Engineer: The target is a DUF5065 domain-containing protein from Bacillus: MEHLITGDTFYLTQRFGRAHFGAKMKIFKVHPDGTLQRFITIEPEFITTPKGLEIWRTPITNVYTKGTYIAVIKYNGEFTYSNHFQIN

The starting design is a 76-residue minibinder: GPLPIQVVMFHNKETGRNFVIFQVRDLVLVFFGVKESELRSVYRKAGEAFAERFGDPEFIKLLEELAEIMLKMLKQ

Co-folded model of the target and the binder:
Amino acid sequence: MEHLITGDTFYLTQRFGRAHFGAKMKIFKVHPDGTLQRFITIEPEFITTPKGLEIWRTPITNVYTKGTYIAVIKYNGEFTYSNHFQIN
Amino acid sequence: GPLPIQVVMFHNKETGRNFVIFQVRDLVLVFFGVKESELRSVYRKAGEAFAERFGDPEFIKLLEELAEIMLKMLKQ
Repeated sequence: MEHLITGDTFYLTQRFGRAHFGAKMKIFKVHPDGTLQRFITIEPEFITTPKGLEIWRTPITNVYTKGTYIAVIKYNGEFTYSNHFQIN
Repeated sequence: GPLPIQVVMFHNKETGRNFVIFQVRDLVLVFFGVKESELRSVYRKAGEAFAERFGDPEFIKLLEELAEIMLKMLKQ
């Protein structure tokens, strides 16, 4: 599991098997009991490319409390998940 | 249609190094401590692996293009 600190940056790139442009990336904090707390929503930076890539970026600011996080992309009922990442 | 791909990159501010995870279907490739100067070669290597595994040379061009985008974003 990668550990991030304030000033580090998380990038997610996704090509869907179908064109699902304009999806939002939602960052959730994963609590020890397994519940997910919605933390922030990120708009894509590269939503229209010839290759169908969508790219999201979020810098780790001081609003991120210590803990485990996951990124989730939901578009028209389809979910894509990142690996968990730790913020210290 | 084309195979889905996910690429996760963590950029470490202190070291300037990157941790990159590439995934297509059941093939996951992980690269630790990637310097900015190595980013093009790492992305190309991942593209070559996916191209070989899935019989699709388009992966090489796709990941080479993505590396250029990521390098541009790192400079912002």

How does it sit?

Analyst: None of these binders has been made or tested; structures and outcomes alike are computed. The binder's first strand pairs with the target's backbone from Thr9 to Arg15, while its second helix lies against target Tyr11, Phe46, Leu53 and Ile55. Each candidate makes swaps in the best binder so far, the template.

Engineer: Does threonine in place of Pro4, with asparagine in place of Phe19, improve binding?

Analyst: No, the prediction is roughly neutral, so the template stays. Pro4 rests on target Phe16 and Gly17, whereas threonine only grazes that stretch. Asn19 keeps contact with target Glu2 and adds a hydrogen bond to it.

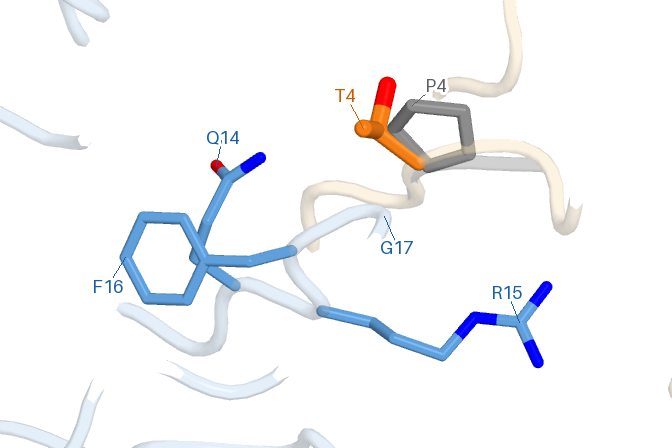
Threonine in place of Pro4 near target Arg15, Phe16 and Gly17, with the old side chain gray, the new one orange and target residues blue. The close-ups each come from a single predicted structure, whose polar contacts are dashed; some don't hold up in repeat predictions, and the text doesn't count them.

Engineer: How would arginine in place of Lys13 and isoleucine in place of Met70 change engagement?

Analyst: They leave modelled engagement about unchanged. Arg13 keeps the hydrogen bond to target Asp8, which comes from the binder's backbone. Ile70 has much less contact with target Tyr11 than methionine, at no evident net cost.

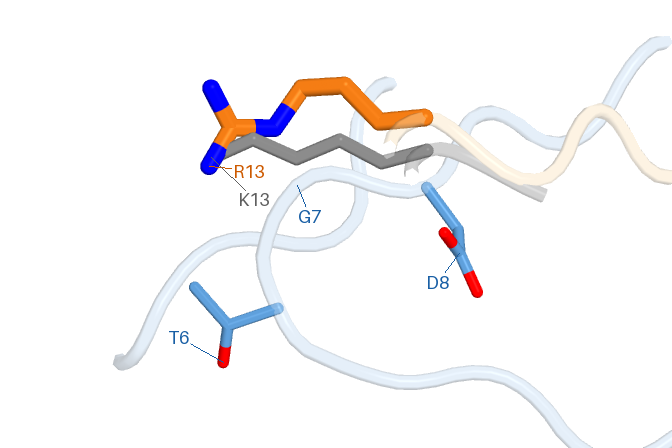
Arginine in place of Lys13, beside target Gly7 and Asp8.

Engineer: Say whether valine in place of Met9, with glutamine in place of Leu66, raises binding.

Analyst: It doesn't; predicted binding is flat. Val9 preserves both backbone pairing and packing with target Tyr11, so a smaller hydrophobic residue seems adequate. Gln66 leaves target Thr13 but stays against target Leu53.

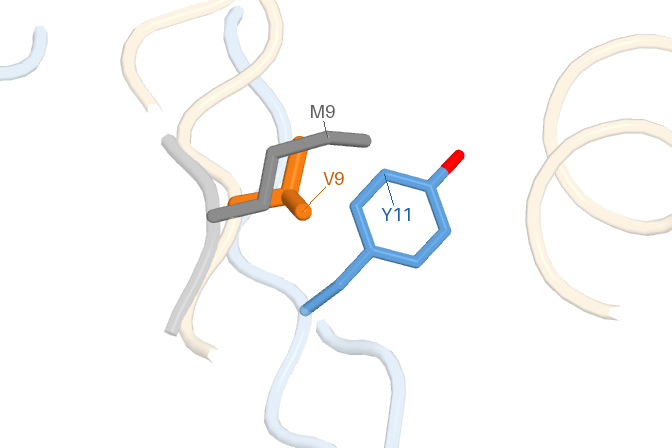
Valine in place of Met9, beside target Tyr11.

Engineer: Do glutamate in place of Leu3, leucine in place of Val7 and tyrosine in place of Met9 disrupt association?

Analyst: Yes, predicted association is weaker. Leu7 and Tyr9 maintain the strand pairing, but on either side binder residues 3 and 13 lose backbone hydrogen bonds to target Arg15 and Asp8. Looser ends may explain the decline, though no single swap can be blamed.

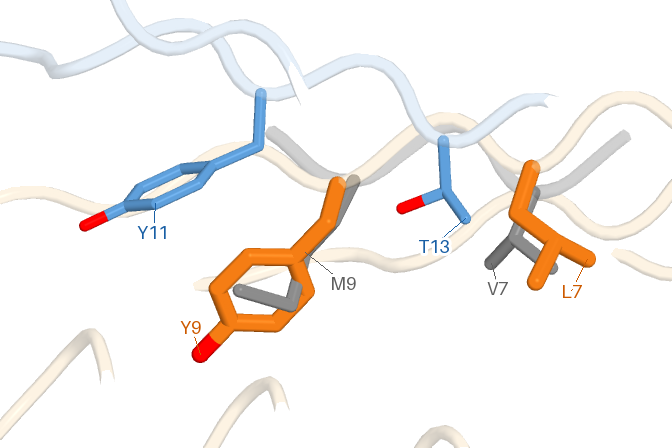
Tyrosine in place of Met9 and leucine in place of Val7, with target Tyr11 and Thr13.

Engineer: Does threonine in place of Gln6, with glutamate in place of Ile21, improve binding?

Analyst: No, it is computed to be about neutral. The shorter Thr6 still hydrogen-bonds to target Gln14 but no longer reaches target Leu12 or Tyr81. Glu21 trades packing against target Asn83 for a hydrogen bond, which may compensate.

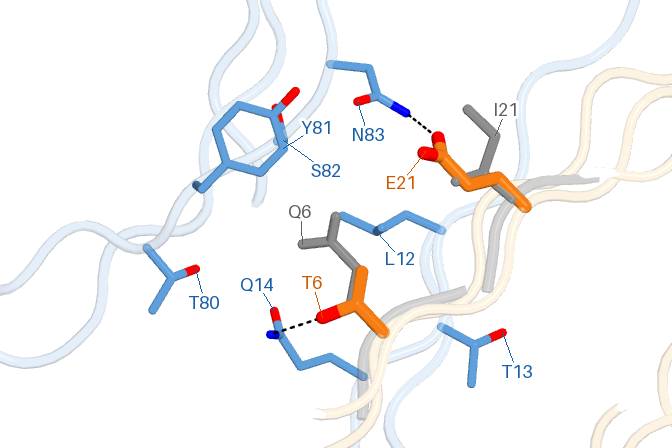
Threonine in place of Gln6 and glutamate in place of Ile21, with target Gln14, Tyr81 and Asn83.

Engineer: How would isoleucine in place of Phe10 and arginine in place of Phe32 change engagement?

Analyst: They strengthen predicted engagement, and this candidate becomes the template. Ile10 stays against target Glu2 and Leu4 while giving up target Phe10 and Phe85. Binder Phe32 has no steady partner, whereas the positively charged arginine forms a salt bridge with target Glu2. Either swap could be responsible.

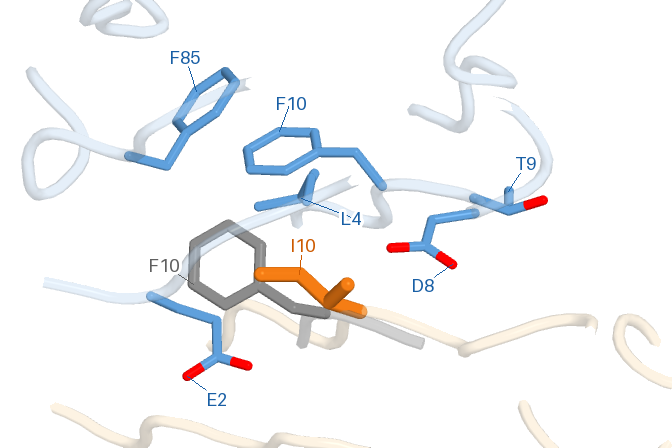
Isoleucine in place of binder Phe10, among target Glu2, Leu4, Phe10 and Phe85.

Engineer: Say whether glutamine in place of Leu62, histidine in place of Leu66 and tryptophan in place of Met73 raise binding.

Analyst: They don't; predicted binding falls sharply. Gln62 loses target Leu53, and His66 loses target Thr13 and Ile55. Trp73 keeps methionine's neighbours but not its backbone hydrogen bond to target Arg57, and bonds near the binder's N-terminus also go. Polar side chains may suit this largely hydrophobic patch poorly.

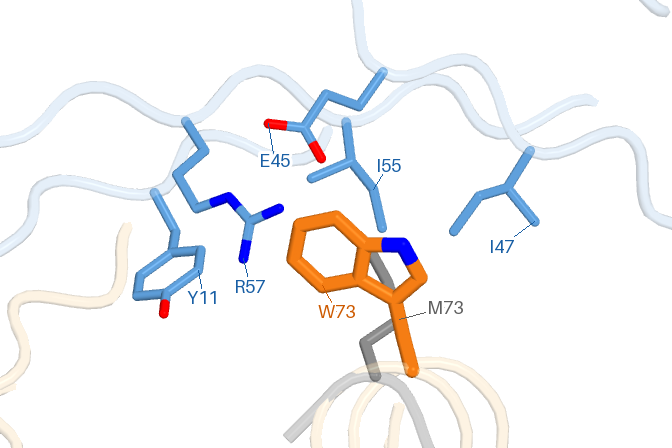
Tryptophan in place of Met73 near target Tyr11, Ile55 and Arg57, with the old binder laid onto the new pose.

Engineer: Do tryptophan in place of Val8 and histidine in place of Phe19 disrupt association?

Analyst: No, modelled association is essentially unaffected. Trp8 keeps target Phe10 and Leu12 and extends to target Ser82, Asn83 and Phe85. Meanwhile His19 only brushes target Glu2, and binder Gln6 loses its bond to target Tyr81, perhaps offsetting the added packing.

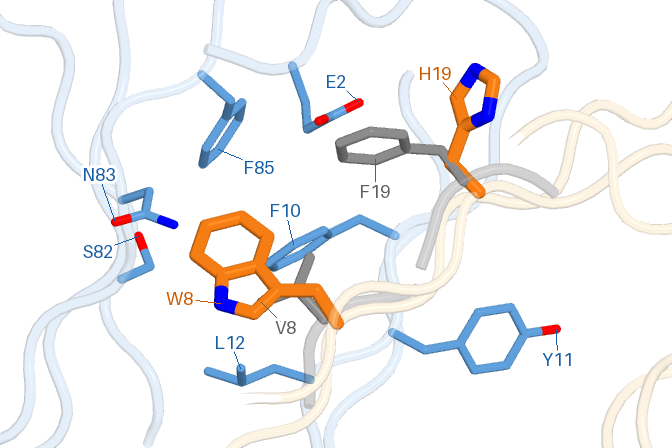
Tryptophan in place of Val8 and histidine in place of Phe19, with target Glu2, Phe10, Leu12 and Phe85.

Engineer: Do isoleucine in place of Pro4, tyrosine in place of Val7 and tryptophan in place of Ile10 improve binding?

Analyst: No, they make predicted binding far worse. Tyr7 lies against target Tyr11 and Thr13 but loses valine's backbone pairing. Ile4 shifts from target Phe16 to Gln14 and Thr80, and Trp10 leaves target Glu2 and bonds to target Asp8. Backbone bonds from binder Leu3 and Ile5 also disappear, suggesting that the added bulk displaces the strand.

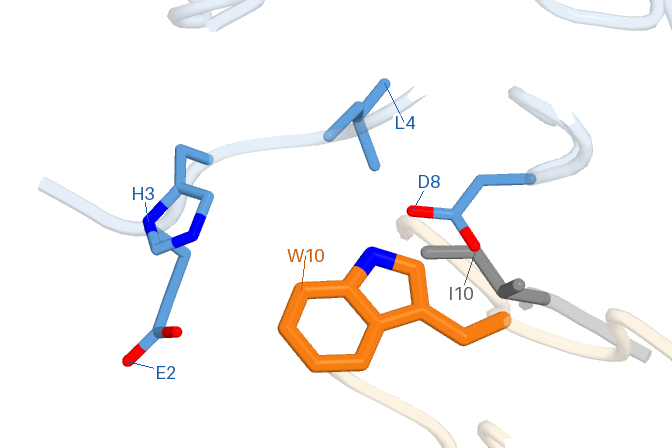
Tryptophan in place of Ile10 near target His3, Leu4 and Asp8, with the old binder laid onto the new pose.

Engineer: How would tryptophan in place of Leu3 and isoleucine in place of Met73 change engagement?

Analyst: They are expected to weaken it. Trp3 keeps the backbone bond to target Arg15, so position 73 is the likelier cause. The long, flexible methionine spans target Tyr11, Glu45, Ile47, Ile55 and Arg57, while isoleucine reaches only the tyrosine. Binder residues 73 and 76 both lose hydrogen bonds to target Arg57.

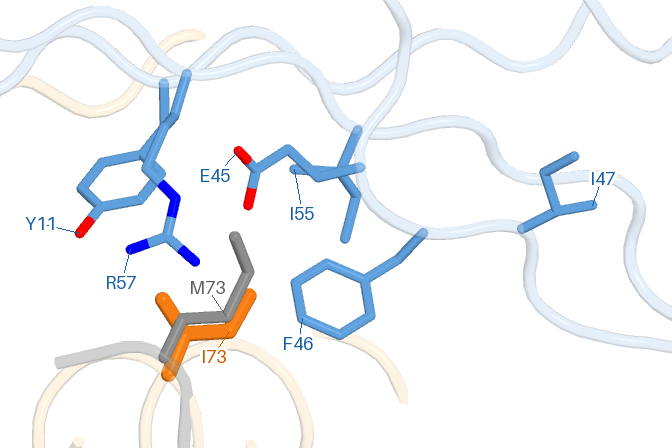
Isoleucine in place of Met73, with target Tyr11, Ile55 and Arg57.

Engineer: Say whether tryptophan in place of Val7, histidine in place of Ile10 and valine in place of Met73 raise binding.

Analyst: They don't; computed binding drops steeply. The binder cannot be placed reliably, so there are no new contacts to explain it. In the template, these positions pair with target Thr13, touch target Glu2 and Leu4, and seat the helix beside target Tyr11.

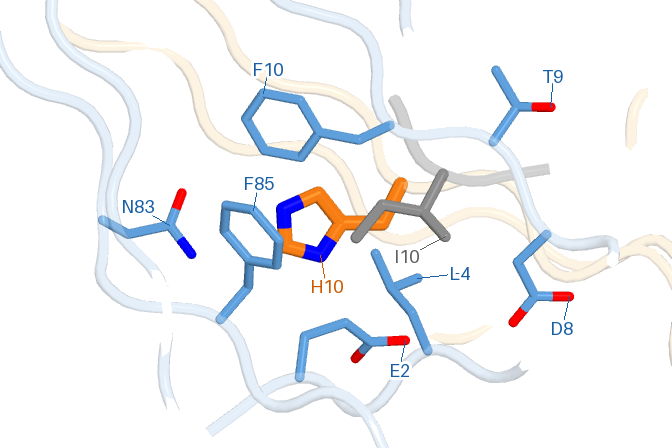
Histidine in place of Ile10, with target Glu2, Leu4 and Asp8.

Engineer: Do leucine in place of Ile5, asparagine in place of Gln6 and aspartate in place of His11 disrupt association?

Analyst: No, predicted association improves, making this the template. Leu5 and Asp11 retain backbone pairing with target Arg15 and Thr9, though Leu5 drops a bond to target Gln14. Asn6 keeps its own bond there but merely touches target Tyr81. Binder Val7, Ile10 and Asn12 gain packing while other contacts fade, leaving no clear explanation.

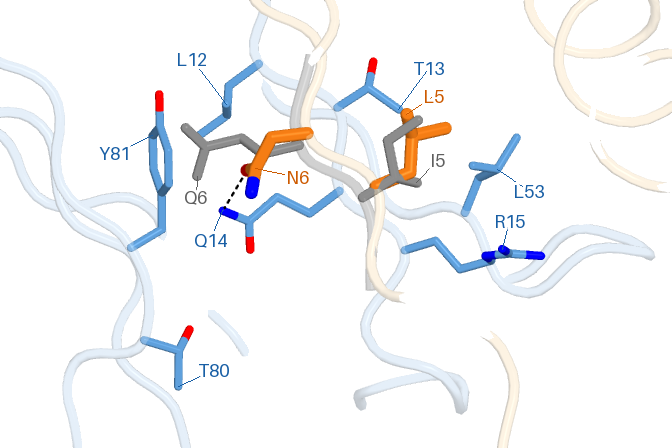
Asparagine in place of Gln6 and leucine in place of Ile5, with target Gln14, Arg15 and Tyr81.

Engineer: Does glutamine in place of Asn6, with asparagine in place of Phe19, improve binding?

Analyst: Yes, in the prediction, and both swaps enter the template. Glutamine, longer by one carbon, again reaches target Leu12 and hydrogen-bonds to the backbone of target Tyr81. Asn19 exchanges packing on target Glu2 and Leu4 for a hydrogen bond to the glutamate. Its earlier appearance in a neutral candidate points tentatively to Gln6, but neither swap is isolated.

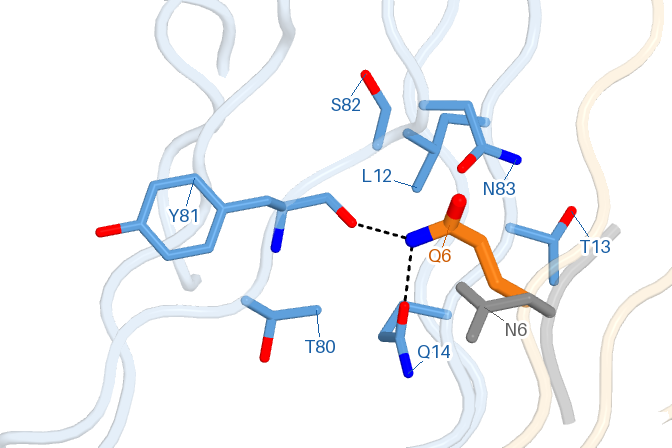
Glutamine in place of Asn6, with target Leu12, Gln14 and Tyr81.

Engineer: How would methionine in place of Val8 and glycine in place of Arg32 change engagement?

Analyst: Modelled engagement stays about level. Met8 keeps target Phe10 and trades target Leu12 for Asn83. Glycine removes the salt bridge to target Glu2, so either that bridge contributes little or methionine makes up for it.

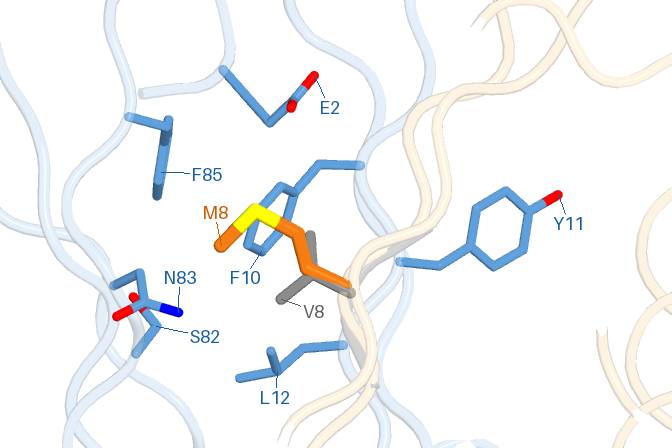
Methionine in place of Val8, with target Phe10, Leu12 and Asn83.

Engineer: Say whether phenylalanine in place of Val8, with lysine in place of Glu65, raises binding.

Analyst: It doesn't; expected binding is flat. Phe8 adds contact with target Glu2, Ser82 and Phe85, while reversing the charge at binder position 65 breaks a salt bridge with target Lys51. The effects may cancel, or both may be small.

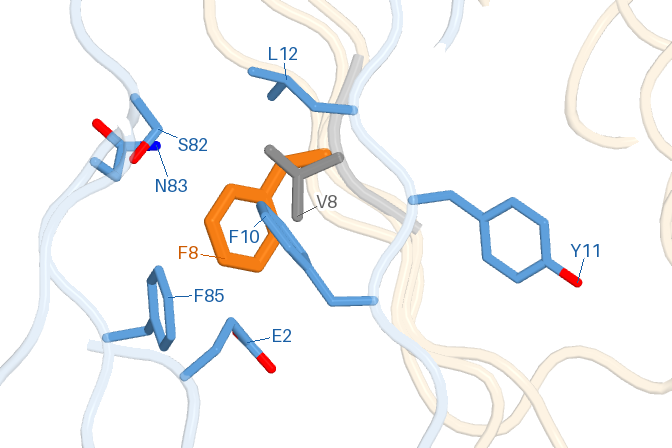
Phenylalanine in place of Val8, with target Phe10, Leu12, Ser82 and Phe85.

Engineer: Do glutamine in place of Asn12 and isoleucine in place of Met70 disrupt association?

Analyst: No, predicted association hardly moves. Either amide at binder position 12 only skims target Asp8. Ile70 loses target Tyr11 but keeps target Ile55, again suggesting that methionine's reach is dispensable here.

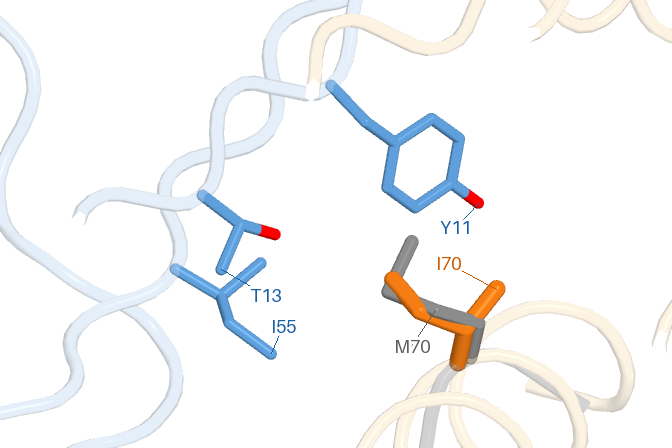
Isoleucine in place of Met70, with target Tyr11, Thr13 and Ile55.

Engineer: Do threonine in place of Pro2, tryptophan in place of Leu62 and glutamate in place of Met73 improve binding?

Analyst: No, they make predicted binding worse. Thr2 loses target Gly17, and Trp62 loses target Lys51 and Leu53. Glu73 gains a salt bridge to target Arg57 and a hydrogen bond to target Tyr11 but leaves target Glu45 and Ile55, and binder Leu74 and Gln76 lose their contacts. The new polar bonds apparently fail to repay the lost packing.

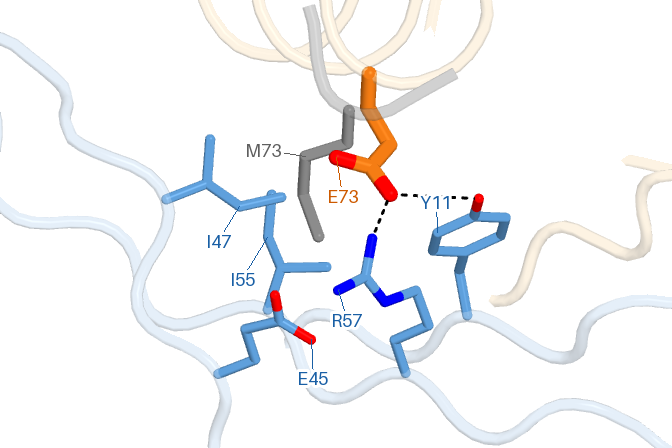
Glutamate in place of Met73, with target Tyr11, Ile55 and Arg57.

Engineer: Which design ranks best overall?

Analyst: The template carrying Leu5, Ile10, Asp11, Asn19 and Arg32, with Gln6 as in the start. Its predicted binding is far better than the starting design's, and its interface is modelled with confidence.

Its sequence is: GPLPLQVVMIDNKETGRNNVIFQVRDLVLVFRGVKESELRSVYRKAGEAFAERFGDPEFIKLLEELAEIMLKMLKQ

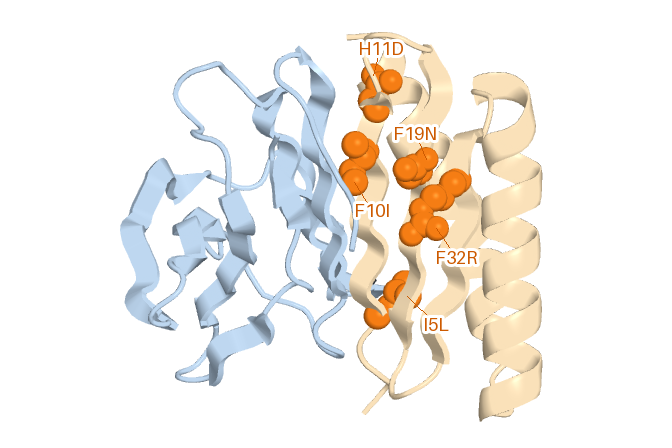
The whole final complex, with the target pale blue, the binder pale orange and side chains that differ from the start as orange spheres.

Engineer: What does this target want from a binder?

Analyst: The predictions favor a strand whose positions 5, 7, 9 and 11 pair with target Arg15, Thr13, Tyr11 and Thr9. Along it, they favor compact Val7, aliphatic Ile10, Leu5 together with Asp11, and Gln6 reaching target Gln14 and Tyr81. Binder position 8 accepts hydrophobic side chains of many sizes. Asn19 and Arg32 give target Glu2 polar partners, though the salt bridge may be optional.

On the helix, they favor hydrophobic side chains facing target Tyr11, Leu53 and Ile55, especially Leu62 and Met73, with more latitude at positions 66 and 70. They argue against enlarging Val7, putting tryptophan or histidine at position 10, or replacing Leu62 or Met73. Every candidate with such a swap fares worse, although each carries other swaps too.